Q: A phenylalanine on one strand of the target, a DUF3846 domain-containing protein, lies beside the hydrophobic face of a helix. A 91-residue minibinder is modelled across both.

Target: MSKFLVYEYLSKSLKEIEFNHELDFLSVAYRSIQCEWIEYATLTPTIDIIVDGEGALKENNYINTIYDKQLDRVQFLFGNLMFVGFENGKTVGLSEKQINYIKDNVIVDTIPIEVYKALK

Starting binder: PTVSEKLEEYDEIASENLDEGFEFILEEVRKRLPPEKAEKFIKVLREVYRRALREIPSEEDVIDFLRALLFFILAHISPDGKIRLRLGGDN

Computed backbone of the complex, before any changes:
């Protein structure tokens, strides 16, 4: 059993999701993010964030801020987020160490889009 | 003060008086941005705050919402006023 972490922006909740080897990773991603096309954002060299690849083109009332305290790096991403492992060019399940890293060092918040736009 | 120290100071103020918590946030904006840009941003924050008060039924949830706004400000506007914004896609 492999694990991912999914952030659901409407409830502001981070949930662990398990899947078995027989499930297509992409079908889990599409279901969790509720999109038809995914894209990858880098959190760390070994952890990616999967997002709606068309999210920035859609009408959005909210935007997520993702802050990694360890790397002092901030990102803005739309919609639900799925944290996954990345190894040798492939998406893999998160290890327990990676799950703990995210829970301990990564702050995800959701704010109204107009606040974000007001700083541009 | 560190981001954590600012958030703790906000938590203490907002728990006693929500409006004072919001004013604390506005003062951080004024400290970090030039006056003209600060006032434009503050207009948006006031409108967002008024909407939160109408739509969020729990005062505790409004406090948490404002805390997220403060964190966004602290994380993305450095103490010297530089703005760090990045979209997850291009640009």

How are its variants judged?

A: Every structure and outcome is computed, with no assay behind it. Each design is compared with its parent, the best so far.

Q: Binder loop residue G88 only grazes target F76 and L77. Is G88F affinity-enhancing, affinity-reducing or neutral?

A: Strongly enhancing, as predicted, so it becomes the parent. The ring rests against target E39 and L77, probably adding buried surface in this version of the loop.

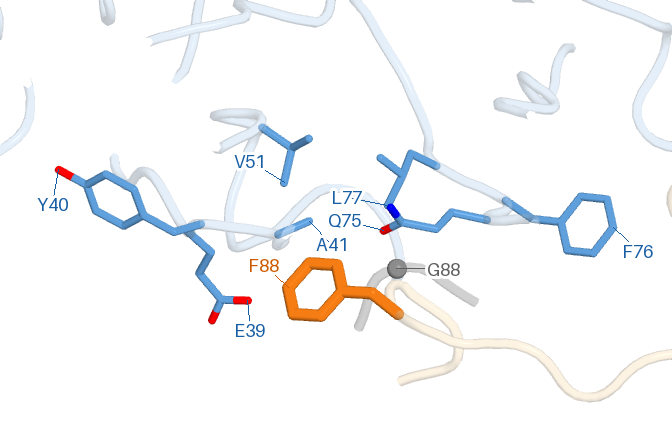
G88F near target E39, F76 and L77, with the old residue gray, the new one orange and target residues blue. These views use one predicted model apiece and draw its polar contacts as dashes; only those that persist from model to model count as bonds in the text.

Q: In binder helix 4, F72 nestles among target F76, I111, V115, Y116 and L119. Is the F72R version a better binder?

A: No, it is predicted to be far poorer. No reliable pose emerges, likely because this oily pocket cannot accommodate a charge.

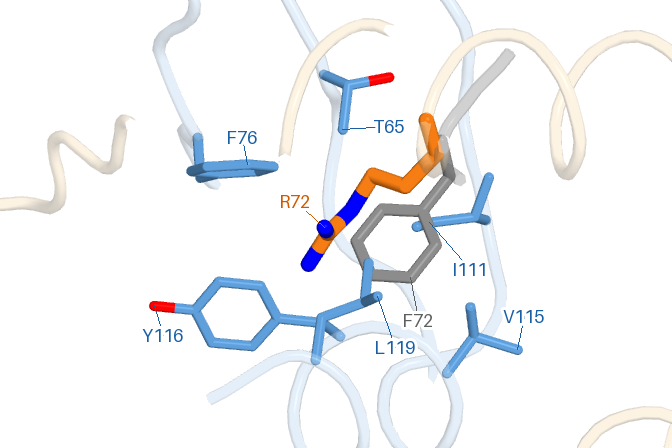
F72R among target F76, I111, V115, Y116 and L119.

Q: Binder H76, in helix 4, touches target F76 and L119; loop residue R86 touches target F76 and hydrogen-bonds to Y116. Sort H76V+R86P: stronger, weaker or no change?

A: Stronger in the model, and both edits carry forward. Both new residues contact target F76, while binder S4 and R84 gain hydrogen bonds to target K69 and the D72 backbone, respectively. Proline may stiffen the loop, though neither edit can be credited alone.

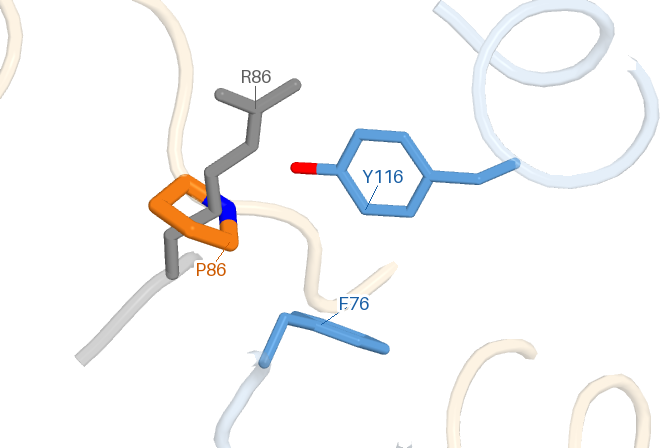
R86P beside target F76 and Y116.

Q: Binder F41, in helix 3, covers target V115, A118 and L119, and binder P86 meets target F76. What consequence does F41W+P86F have?

A: Predicted binding becomes much weaker. W41 keeps only target L119, F86 finds no lasting partner, and helix 3 loses its contacts with target E114. Either bulky replacement could be a poor fit.

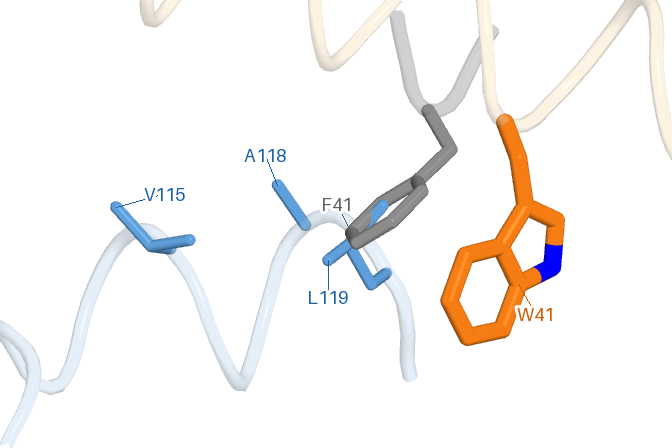
F41W against target V115, A118 and L119.

Q: Binder F72 fills the pocket, and A75, a turn along, touches target Y67. Does the binder bind better with F72W+A75I?

A: No, it is expected to bind far worse. W72 adds a hydrogen bond to target T65 and I75 reaches target V74, but binder helix 1 loses target Y67 and K69. The added bulk may wedge the surfaces apart.

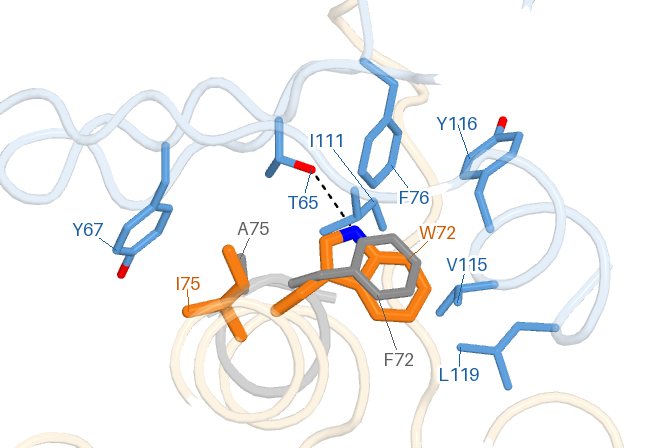
F72W+A75I with target T65, Y67, F76 and V115.

Q: Binder F41 lies on the target helix and F72 in the adjoining pocket. Does F41L+F72K reduce affinity?

A: Yes, predicted affinity drops sharply, leaving no dependable pose. As with arginine, a buried charge is a plausible cause, although F41L may contribute.

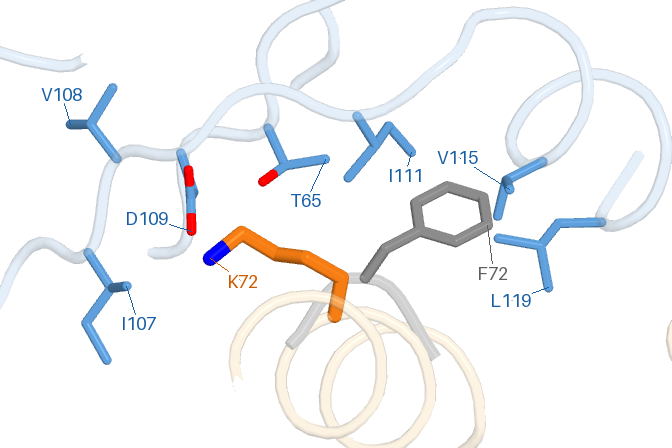
F72K near target T65, I111, V115 and L119.

Q: Binder loop residue L33 brushes target L119, and R51, in helix 3, forms a salt bridge with target E114. How would you categorise L33Y+R51G?

A: Strongly affinity-reducing, by prediction. Y33 settles on target L119, the salt bridge disappears, and binder L85 leaves target Y116. Glycine may loosen the helix, or tyrosine may crowd its neighbours.

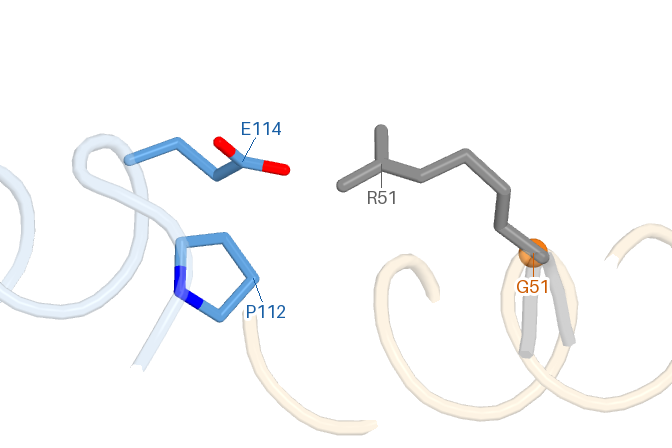
R51G beside target P112 and E114.

Q: Binder F41 spans target V115, A118 and L119, while A75 meets target Y67. Is F41L+A75I a better binder than the parent?

A: No, it is modelled as poorer. I75 adds target V74, but L41 reaches only target L119, and helix 1 again loses its contacts. Leucine may cover too little, or isoleucine take too much room.

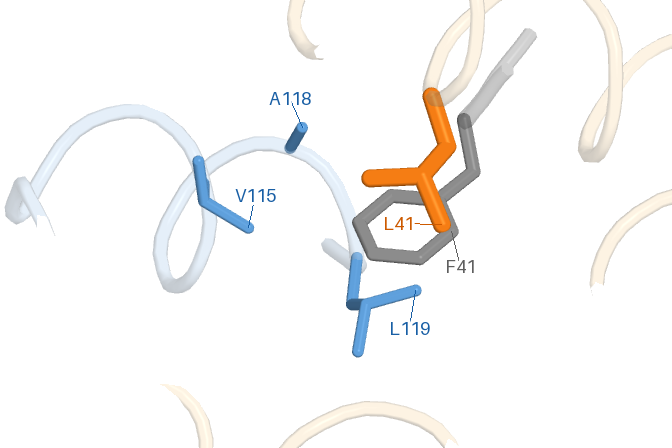
F41L against target V115, A118 and L119.

Q: Binder K37, in helix 3, skims target L119; loop residue L85 lies against target F76, Y116 and L119. Is K37I+L85M stronger, weaker or unchanged?

A: Essentially unchanged in predicted binding, so the parent stays. I37 makes no consistent contact. M85 keeps leucine's partners and adds target K120, suggesting either hydrophobic side chain serves.

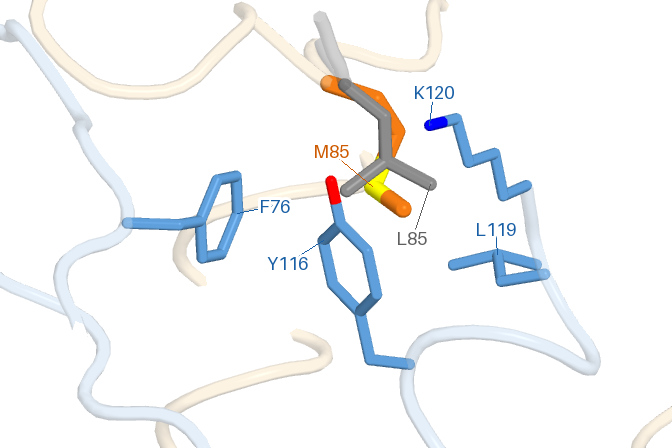
L85M among target F76, Y116, L119 and K120.

Q: Binder F72 occupies the pocket, while loop residue R84 bonds to target D72's side chain and backbone and touches target V74. What does F72Y+R84V do to binding?

A: Computed binding weakens greatly. Y72 stays in the pocket and hydrogen-bonds to target Y116's backbone, while V84 holds nothing steadily. The cost could come from burying a hydroxyl, losing arginine's bonds, or both.

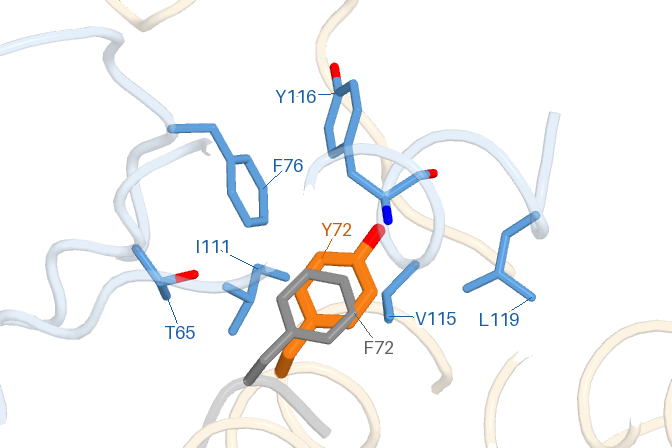
F72Y among target F76, I111, V115, Y116 and L119.

Q: Binder F71, in helix 4, lies across target strand residues T65, Y67, I107, V108 and D109, with F41 on the target helix. Does F41L+F71H bind better?

A: No, far worse in the prediction. H71 hydrogen-bonds to target D109 but loses T65 and V108, and L41 hardly reaches the helix. Thinner packing at 41 is again a suspect, perhaps compounded by histidine's polarity.

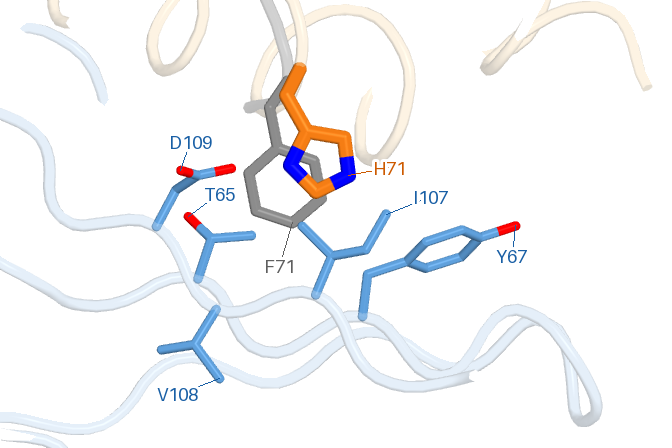
F71H over target T65, Y67, I107, V108 and D109.

Q: Binder R51 pairs with target E114. Does R51H reduce affinity?

A: No, predicted affinity stays about level, and the parent is kept. H51 has no stable target contact, so the salt bridge looks dispensable. Its loss alone probably does not explain L33Y+R51G.

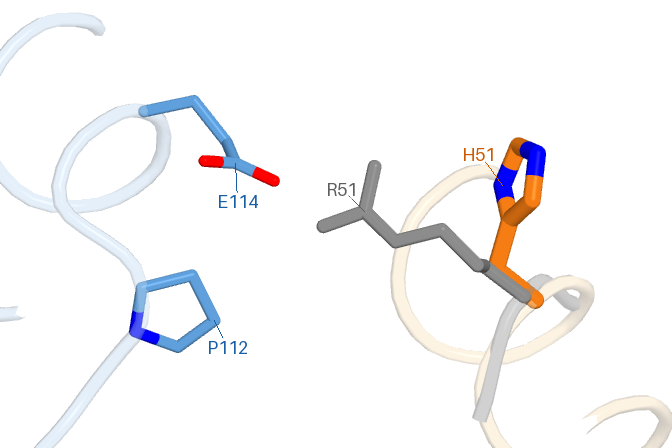
R51H beside target P112 and E114.

Q: Binder V48, in helix 3, contacts target E114 and V115; loop residue L87 just reaches target K120. Is V48R+L87F enhancing, reducing or neutral?

A: Affinity-neutral in the model, and not carried forward. R48 touches target P112 and takes over binder R51's salt bridge to target E114, possibly an even trade. F87 finds no regular partner.

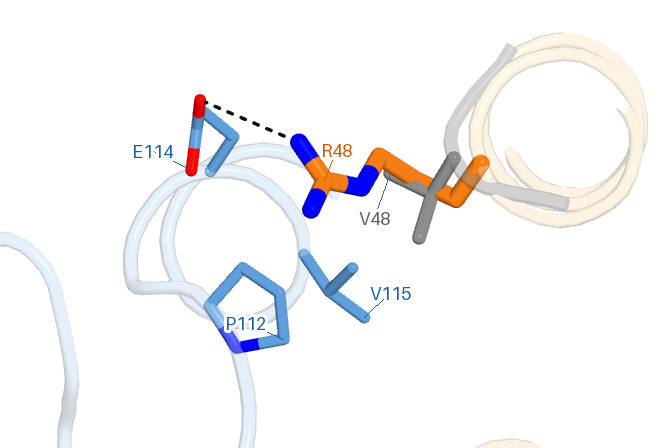
V48R near target P112, E114 and V115.

Q: With binder V48 on target E114 and V115, and A75 on target Y67, where does V48I+A75V fall: stronger, weaker or no change?

A: No real change is predicted, so the parent stands. I48 keeps target V115 but loses E114, while V75 adds target V74. Both sites seem to tolerate modest hydrophobic growth.

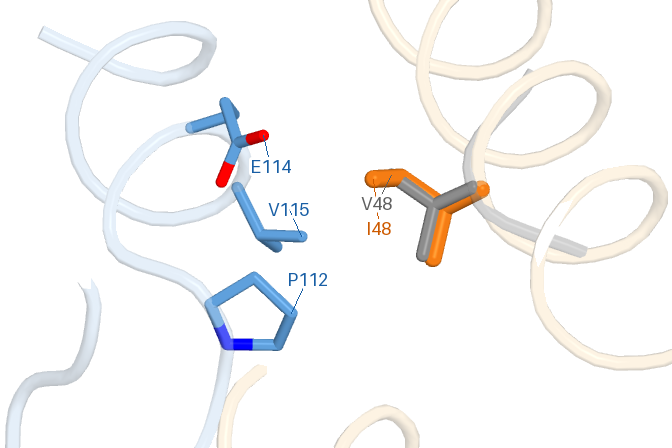
V48I near target P112, E114 and V115.

Q: In this parent, binder V76 touches target F76, and binder F88 no longer has a steady contact. What consequence does V76S+F88G have?

A: Predicted binding becomes stronger, making this the parent. S76 only grazes the target, but binder G88 and P86 form backbone hydrogen bonds with target F76's backbone. Binder L85's backbone bonds to target Y116, and I83 meets target L119. With proline in place, smaller residues may let the loop lie along the strand, though the edits' shares cannot be separated.

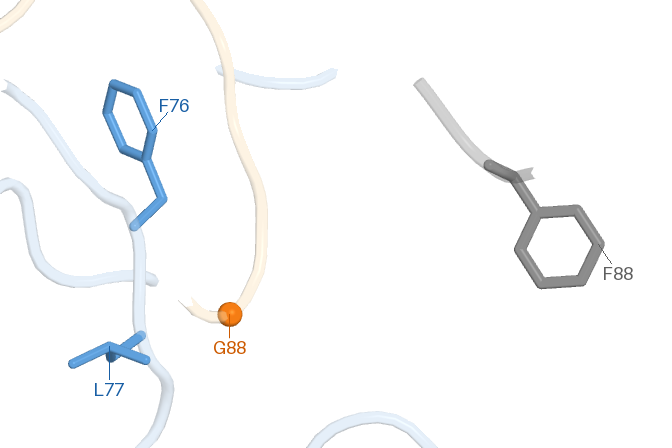
F88G beside target F76 and L77, with the old binder laid onto the new pose.

Q: Binder F71 still covers target T65, Y67 and I107 through D109. Does the binder bind better with F71A?

A: No, about the same by prediction, so F71 stays. A71 scarcely reaches target I107 and D109, while binder V44 and L45 pick up target E114 and V115. The contacts do not readily explain why losing the ring costs so little.

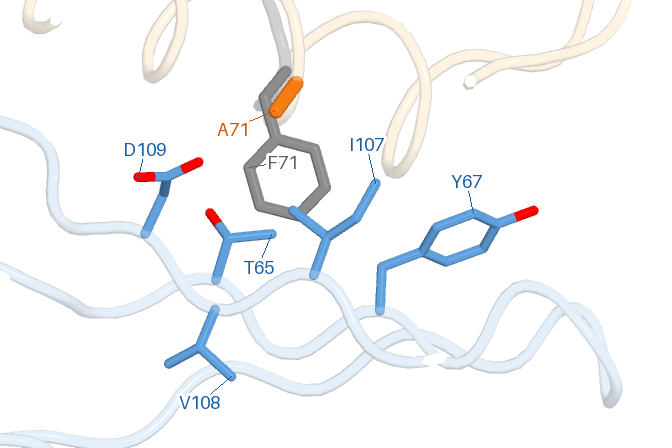
F71A over target T65, Y67, I107, V108 and D109.

Q: Which design ranks highest overall?

A: The one produced by V76S+F88G, predicted to bind far better than the start. Position 88 is back to glycine, so the net difference is H76S+R86P.

Its sequence: PTVSEKLEEYDEIASENLDEGFEFILEEVRKRLPPEKAEKFIKVLREVYRRALREIPSEEDVIDFLRALLFFILASISPDGKIRLPLGGDN

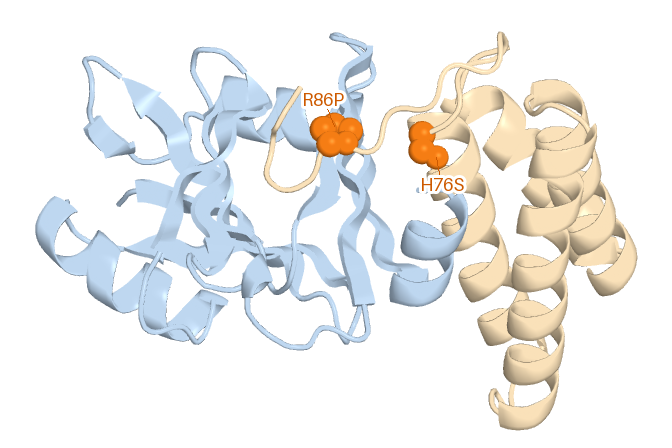
The whole final complex, with the target pale blue, the binder pale orange and the side chains changed by H76S+R86P as orange spheres.

Q: What does this target want from a binder?

A: The predictions favor phenylalanine at binder 72, in the pocket between target F76 and the helix, and probably another at 41, covering target V115, A118 and L119. They also favor a loop that pairs its backbone with target F76, using P86 and G88 alongside a small S76, with leucine or methionine at 85. Binder R84, facing target D72, is prudent to keep.

Binder positions 48, 51 and 71 appear more forgiving. The clearest thing to avoid is positive charge at 72. Designs with tryptophan or tyrosine there, leucine or tryptophan at 41, isoleucine at 75, histidine at 71 or glycine at 51 are also predicted to bind worse, though each carries a second edit that may share the blame.